Biochemist: The site on this SH3b domain-containing protein from Pseudomonadota mixes greasy side chains and open strand edges with both acidic and basic residues. How does a 63-residue minibinder cover the nonpolar parts while satisfying the polar ones?

The target sequence is: MKRLLTLLLTAGLAGPALAIEYRTVDAATVLYDAPSQKGSKLFVIKRGTPVELVVVLEGWSKVRDADGSLAWIESKYLGKRRTLIVTTARGQIRQNADDSAPVSFEAEKNVSLDFVEVVPGGWVKVRHRDGQSGFVRINQIWGL

The starting binder is: MKKNKENLTKEEREEREKLIDKAVEILMKKYEEYDKLYDKAFPIGPDFFVQKWSIEKEIEKLQ

This is the structural model for those sequences.
């Protein structure tokens, strides 16, 4: 591949407009109906909650939660660490990425788990804040 | 709570803002307390796993 051919590709569409970006709430805070502290205060959101980043303005982000609800949050409360929440009534976090592996621990719906890594075969390695870790099926979590 | 104008007096609007501020304080303290409790073996109650709380519903409890 010659440099001249590579230079002809500079006009492409910037950024993945369809990319899903997740953030985590770093401290409990208020959710608003507008990107302003004068907007209506709708909810208080828990630390550790994963949210989908939908719109970014100066100092404000519009986010979507696991229920599909949209709201505005001050961007300073969003962090780069990744968390996932359990979406089933009882999430089974196993000792290995295998359906026959013993359960390490169970997590109720809405328990937040730290994301460690994706594992082949539809698994995710996770860690709970109490130090327990294991592997959970992708279909039992939200935020990936 | 509605964004549209209501027939609220200045006093009523001020009281509602105080209720909103109190509700936020209560909910923030609840989450701060829950952050100190990591023990999965002891159920704290159904509220421990709630990811967000409606401020409007908390105001209803204060009235």
């Amino acid at each position: 591949m010659k440099r001249l051919l590579t230079l002809l590709l500079t006009a492409g569409l910037a950024g993945p407009a369809l990319a899903i970006e997740y953030r985590t709430v770093d401290a409990a805070t208020v959710l608003y109906d507008a990107p302003s502290q004068k907007g209506s205060k709708l909810f208080v959101i828990k630390r550790g909650t994963p949210v989908e980043l939908v719109v970014v303005l100066e100092g404000w982000s519009k986010v979507r939660d696991a229920d599909g609800s949209l709201a505005w949050i001050e961007s300073k409360y969003l962090g780069k660490r990744r968390t996932l929440i359990v979406t089933t009534a009882r999430g089974q976090i196993r000792q290995n990425a295998d359906d026959s592996a013993p359960v390490s621990f169970e997590a109720e719906k809405n328990v937040s788990l730290d994301f460690v890594e994706v594992v082949p075969g539809g698994w995710v390695k996770v860690r709970h804040r109490d130090g327990q870790s294991g592997f959970v099926r992708i279909n039992q979590i939200w935020g990936l | 709570m509605k964004k549209n104008k209501e027939n609220l007096t200045k006093e009523e609007r001020e009281e509602r803002e105080k209720l909103i501020d109190k509700a936020v304080e209560i909910l923030m303290k609840k989450y701060e307390e829950y952050d100190k409790l990591y023990d999965k073996a002891f159920p704290i109650g159904p509220d421990f796993f709630v990811q967000k709380w409606s401020i409007e519903k908390e105001i209803e409890k204060l009235q």

Structural biologist: It begins with its first helix against the target and a short strand paired with the target's backbone around Val44. All structures and effects here are computed, not measured, by comparing predicted interfaces. Each design is judged against the reference, the best one so far.

Biochemist: What does M28Y/Y38Q/S54Y/I55W do?

Structural biologist: The binder's helical Met28 rests on target Ala28, Thr29 and Val44, and its loop Tyr38 on Arg129. Ser54 touches target Phe43, while Ile55 lies along Lys41 to Val44. The set is predicted to diminish binding sharply, and no reliable pose emerges. Three larger aromatics may crowd the interface, but none can be singled out.

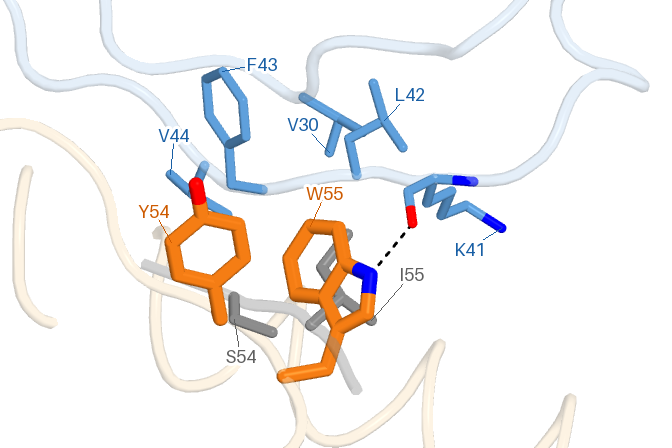
I55W and S54Y near target Lys41, Leu42 and Phe43, with old side chains gray, new ones orange and target residues blue. Throughout, dashed lines are the polar contacts of just the one model drawn; some don't hold up in repeat predictions, and the text doesn't count them.

Biochemist: And L27Q/Y31L/D35T/F49H?

Structural biologist: On the binder's helix, Leu27 meets target Val44, Tyr31 covers Ala28 and Val44 to Lys46, and Asp35 forms salt bridges with Arg47 and Arg129. Loop residue Phe49 lies against target Glu108, Asn110 and Val111. Predicted binding diminishes, again without a trustworthy placement. Giving up nonpolar surface and a complementary charge together is a plausible cause.

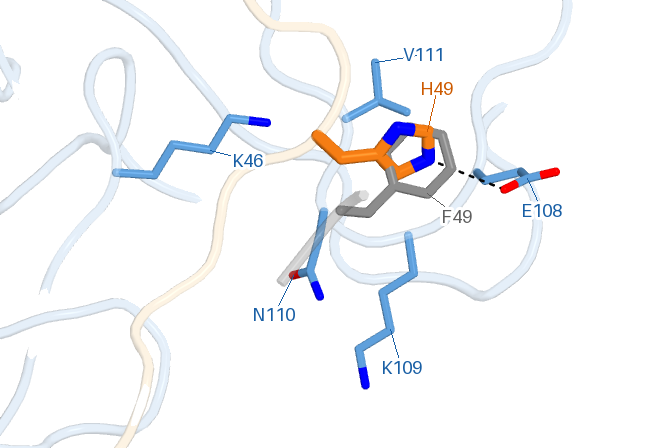
F49H beside target Glu108, Asn110 and Val111.

Biochemist: What about I44G alone?

Structural biologist: The binder's Ile44 sits in a loop without lasting target contact. Predicted binding is essentially unchanged. Glycine makes no steady contact either, though binder Asp39 gains a salt bridge to target Arg47. The starting design remains the reference.

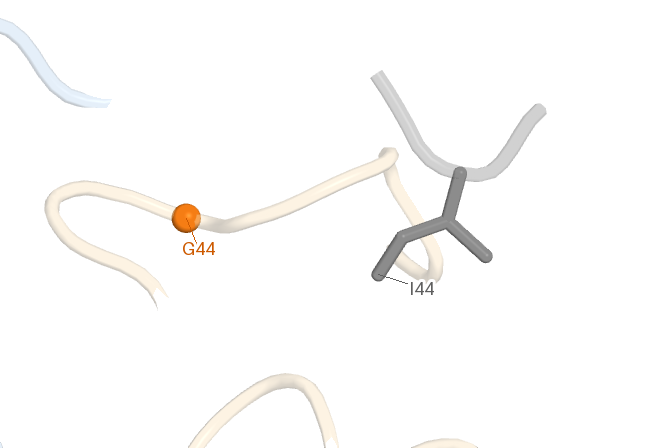
I44G, with the old binder laid onto the new pose and no target residue close enough to draw.

Biochemist: Suppose it comes as part of F42Q/I44G/I55V?

Structural biologist: Binder Phe42 also lacks a steady partner, whereas Ile55, in the second helix, has both side-chain packing and a backbone hydrogen bond to target Leu42. This combination is predicted to boost binding and becomes the reference. Val55 keeps that bond and touches target Lys41 to Phe43, but no longer Val44. Gln42 and Gly44 have no firm contacts, while binder Asp35 and Asp39 engage target Arg47. Since I44G alone was neutral, the other mutations probably contribute, though their shares are unknown.

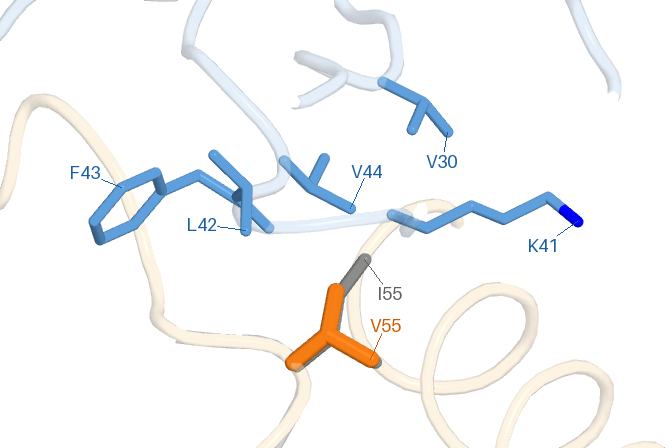
I55V beside target Lys41, Leu42, Phe43 and Val44.

Biochemist: How does Y31L/D35R/Q51R/K52A compare?

Structural biologist: Besides the helix contacts of Tyr31 and Asp35, this alters binder Gln51, which hydrogen-bonds to target Lys46, Thr49 and Asn110. Binder Lys52 lies across target Phe43 and Ile45, pairs with Asp65 and bonds to Ser69. A large drop in binding is predicted. Leu31 retains only Lys46, Ala52 only Ile45, and Arg35 brings positive charge near target Arg47. Arg51 finds target Asp67, but that salt bridge apparently cannot offset the lost packing and likely repulsion.

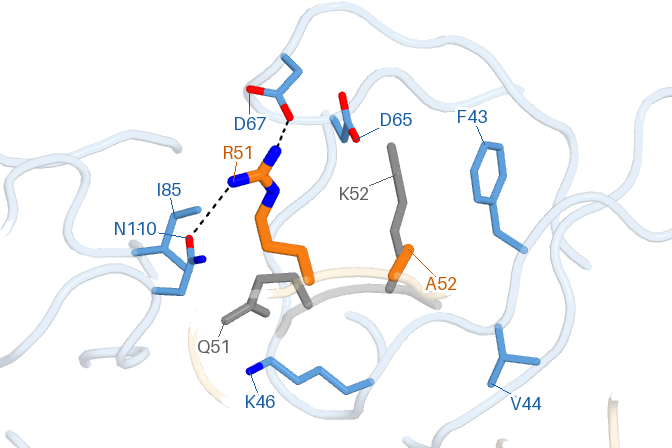
Q51R and K52A near target Phe43, Asp65, Asp67 and Asn110.

Biochemist: What happens with W53Y?

Structural biologist: Trp53, in the binder's strand, pairs with target Val44 through the backbone. Tyrosine is predicted to boost binding, so it is carried forward. The same backbone bond persists, and the contacts do not explain the gain.

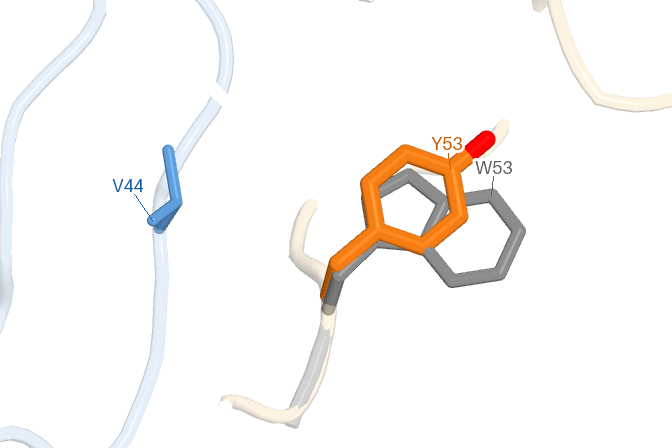
W53Y next to target Val44.

Biochemist: And Y38G/A41P/P43S/Q51H, in the long loop?

Structural biologist: Binder Tyr38 leans on target Arg129, Ala41 touches Asp130, Pro43 has no regular partner, and Gln51 bonds as before. Together the mutations are predicted to boost binding, giving a new reference. Pro41 nestles against target Phe105, Ala107 and His128, with a backbone bond to Glu108. His51 keeps the backbone bond to target Lys46 and adds a hydrogen bond to Asp65, while Gly38 and Ser43 only graze the surface. The loop seems to settle onto an additional patch, although no single mutation earns the credit.

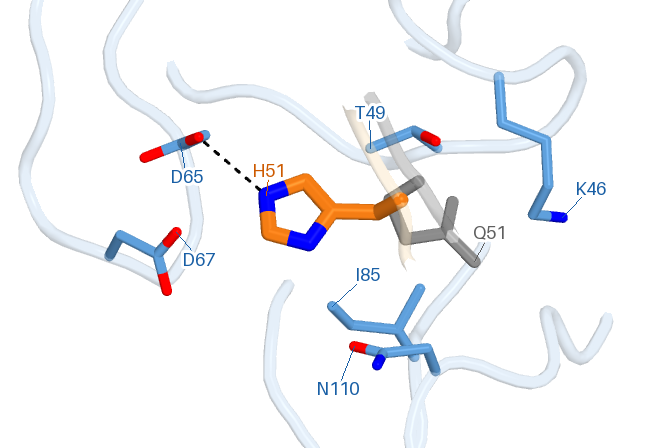
Q51H among target Lys46, Thr49, Asp65 and Asp67.

Biochemist: What if G38Y/G44I/Y53W restores three original residues?

Structural biologist: Binder Gly38 skims target His128 and Arg129, Gly44 skims Glu108, and Tyr53 pairs with Val44. The reversal is predicted to diminish binding greatly. Tyr38 contacts target Val111 and Arg129, and Trp53 reaches Lys46, but Ile44 has no stable partner and binder Asp39 loses its backbone bond to His128. Added contacts need not help. The remodelled loop may need its glycines, and undoing W53Y probably costs something too.

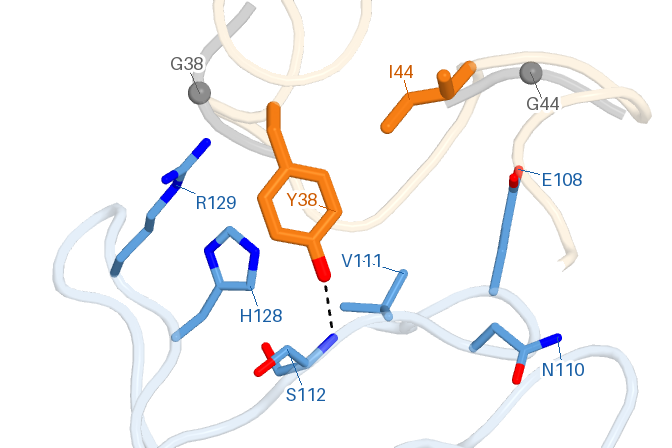
G38Y and G44I near target Glu108, Val111, His128 and Arg129.

Biochemist: What follows from E25D/M28I/F49N?

Structural biologist: Binder Glu25 has no steady contact, Met28 touches target Ala28 and Val44, and Phe49 lies on Lys46, Asn110 and Val111. Binding is predicted to stay about level, so the reference stands. Asp25 remains unengaged, Ile28 keeps Val44, and Asn49 retains only a backbone bond to Asn110. Binder Tyr31 also loses some packing. The ring at 49 thus appears dispensable in this setting.

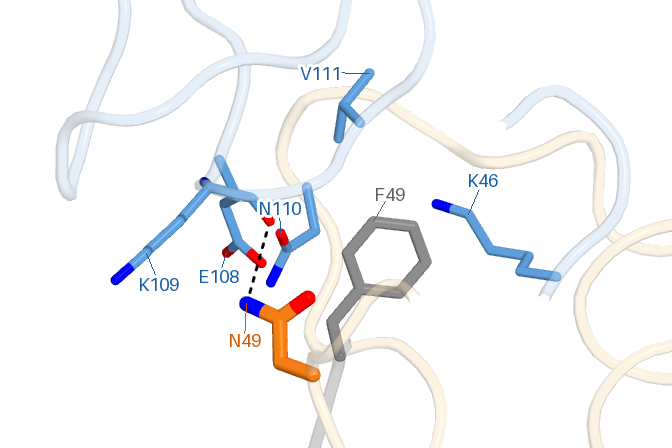
F49N beside target Lys46, Asn110 and Val111.

Biochemist: And removing a charge with D39G?

Structural biologist: Binder Asp39 forms a salt bridge with target Lys46, touches Arg129 and bonds through its backbone to His128. The prediction shows no real change in binding. Gly39 preserves the His128 bond, and neighbouring Gly38 gains a backbone bond to Arg129, perhaps compensating for the lost ionic contacts. The aspartate stays.

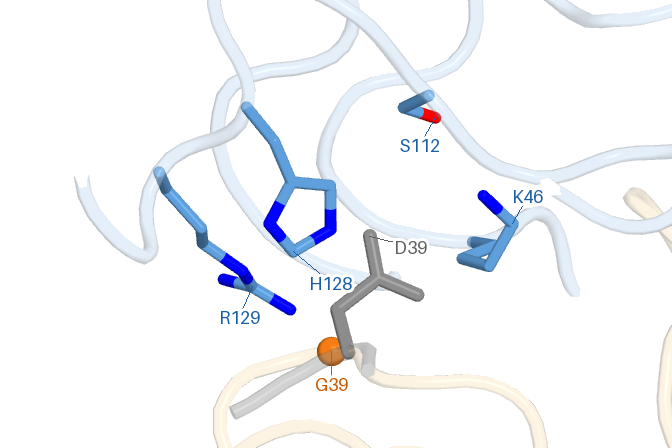
D39G near target Lys46, His128 and Arg129.

Biochemist: What about adding one with V50K?

Structural biologist: The binder's Val50 only brushes target Lys46 and Asn110. Lysine leaves predicted binding much as it was and is not retained. It brushes the same residues, suggesting that this side chain lies mostly outside the interface.

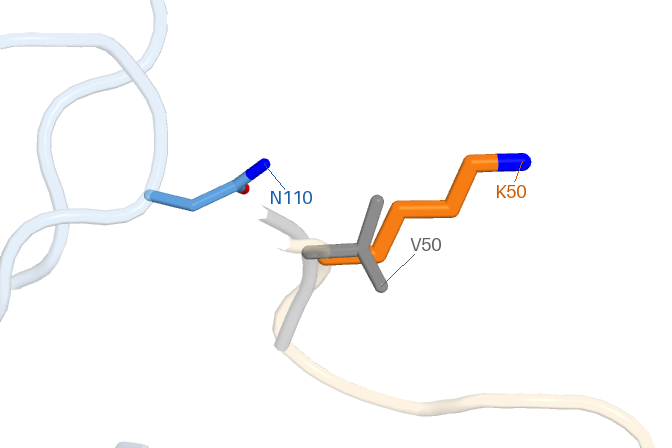
V50K beside target Asn110.

Biochemist: How does M28V fare?

Structural biologist: Binder Met28 still meets target Ala28 and Val44. Shortening it has no clear predicted effect on binding, and the reference holds. Val28 keeps Val44, although both it and binder Tyr31 lose Ala28. As with isoleucine, a smaller nonpolar residue seems sufficient.

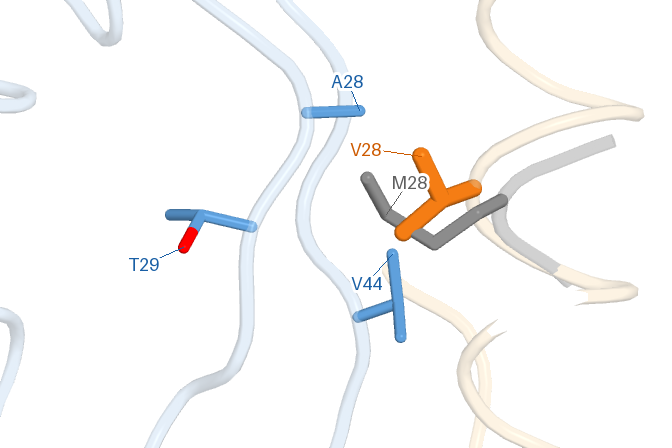
M28V near target Ala28, Thr29 and Val44.

Biochemist: And Q42Y?

Structural biologist: In the binder's loop, Gln42 now rests against target Glu106. Predicted binding holds roughly steady, so glutamine remains. Tyr42 lies on target Glu108 instead, as does binder Phe49, while bonds to His128 and Arg129 disappear. The gains and losses may cancel.

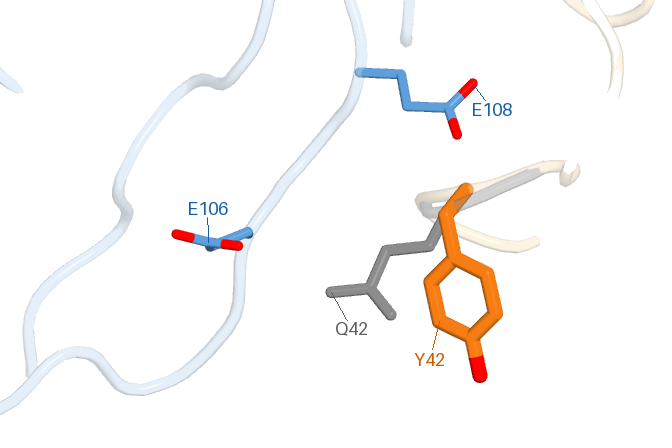
Q42Y near target Glu106 and Glu108.

Biochemist: What does G45N bring?

Structural biologist: Binder Gly45 makes only glancing contact with target Glu108. Asparagine is predicted to boost binding, and this design becomes the reference. Asn45 itself has no persistent target contact. However, binder Gln42 and Phe49 now lie against Glu108, and Lys40 takes over from Asp39 in bonding to target His128, while Asp35 releases Arg129. An indirect effect on loop shape is plausible, but Q42Y shifts some of the same contacts without benefit, so the cause is uncertain.

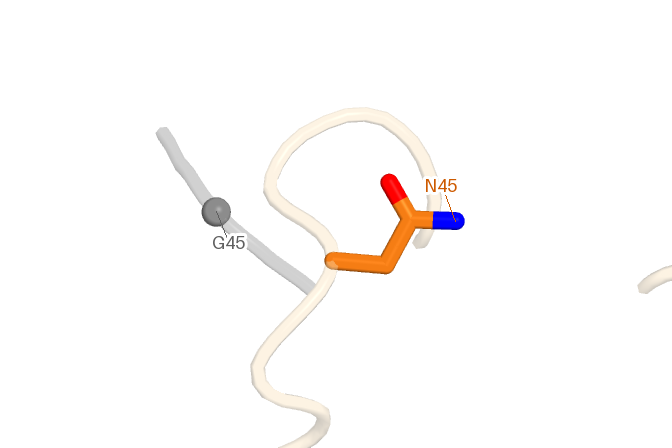
G45N, with no target residue close enough to draw.

Biochemist: What of I20L/K40R/P41V/S43T?

Structural biologist: The binder's Ile20 touches target Lys41. Its Lys40 and Ser43 bond through the backbone to target His128 and Glu108 respectively, and Pro41 occupies the Phe105 patch. These fairly conservative swaps are predicted to diminish binding. Leu20 loses its contact and Arg40 merely grazes His128, though Val41 keeps proline's partners and Thr43 adds a bond to Glu108. The lost contacts, or the loss of proline's rigidity, could be responsible.

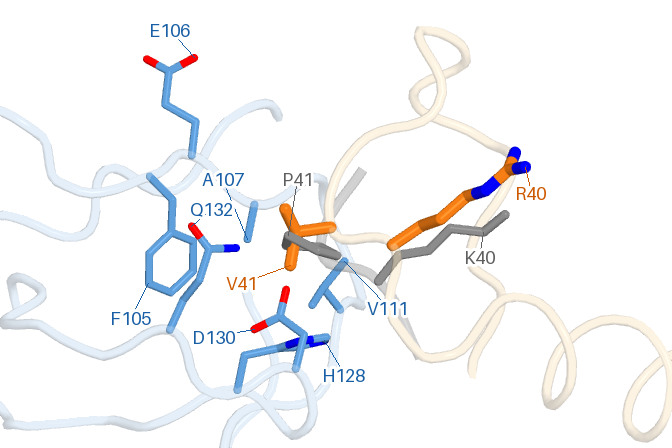
P41V and K40R near target Phe105, Ala107 and His128.

Biochemist: And D39N?

Structural biologist: Binder Asp39 now pairs with target Arg47 and touches Arg129. With the neutral amide, predicted binding diminishes. Asn39 makes a backbone bond to target His128, while binder Lys40 loses its own and Gln42 leaves Glu108. Because glycine was tolerated in the earlier reference, charge alone is an incomplete explanation. The aspartate may help hold this particular loop arrangement.

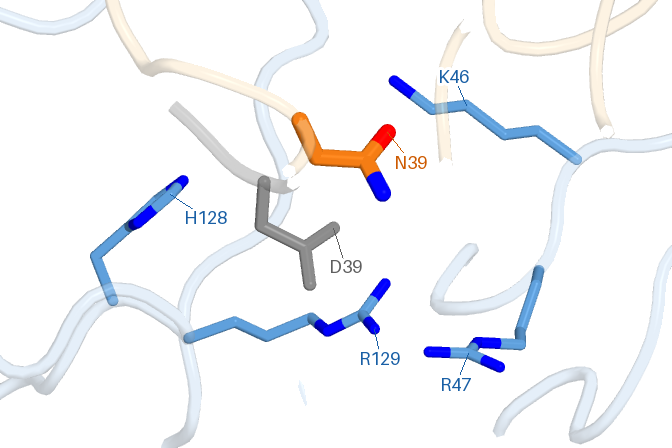
D39N near target Arg47, His128 and Arg129.

Biochemist: How about V50D/H51R/V55Q?

Structural biologist: Binder Val50 skims target Lys46. His51 pairs with the Lys46 backbone, touches Thr49 and hydrogen-bonds to Asp65 and Asp67, while Val55 lies along target Lys41 to Phe43. The set is predicted to diminish binding severely. Arg51 forms a salt bridge with Asp65 but loses the backbone pairing, Gln55 trades its backbone pairing with Leu42 for another hydrogen bond, and Asp50 hardly reaches Asn110. The strand pairing seems to fray at both ends, though the mutations cannot be separated.

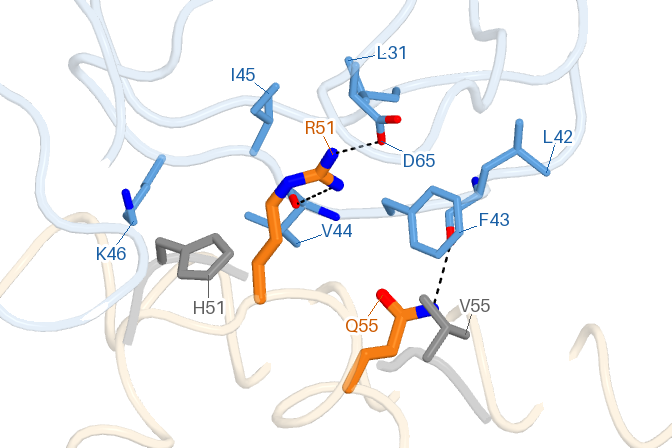
H51R and V55Q near target Leu42, Phe43, Lys46 and Asp65, with the old binder laid onto the new pose.

Biochemist: Which design is best overall?

Structural biologist: The one carrying Y38G/A41P/F42Q/P43S/I44G/G45N/Q51H/W53Y/I55V. Its modelled interface is confident, and it is predicted to boost binding greatly over the start.

Its sequence is: MKKNKENLTKEEREEREKLIDKAVEILMKKYEEYDKLGDKPQSGNPDFFVHKYSVEKEIEKLQ

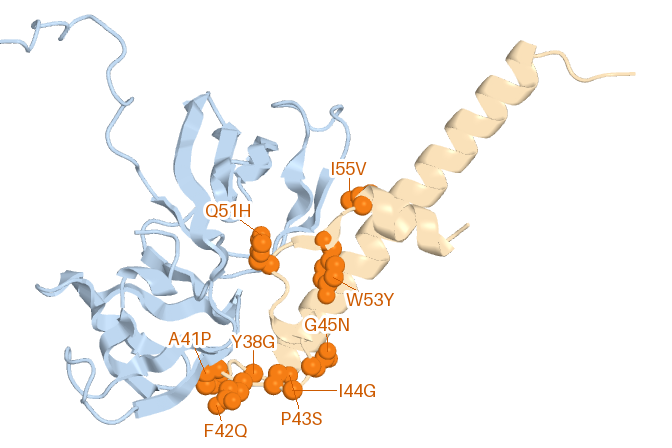
The whole final complex, with the target pale blue, the binder pale orange and side chains that differ from the start as orange spheres.

Biochemist: So what does this target want from a binder?

Structural biologist: The predictions favor backbone pairing from binder positions 51, 53 and 55 to target Lys46, Val44 and Leu42. Along that stretch, they favor histidine at 51 and lysine at 52 facing the target's Asp65 and Asp67, tyrosine over tryptophan at 53, and a compact nonpolar residue at 55.

The binder's helix supplies Leu27, a nonpolar residue at 28 and Tyr31 around target Val44, with Asp35 and loop Asp39 answering Arg47. The favored loop has glycines at 38 and 44, Pro41 against target Phe105, Ala107 and His128, backbone bonds to Glu108, and Asn45. Binder positions 28, 42, 49 and 50 tolerate some variation.

The predictions argue against asparagine at 39 in this loop. They also disfavor, though only in combinations, arginine at 35 or 51, trimming Tyr31 or Lys52, bulk at 38, 44 or 54, and a large or polar side chain at 55.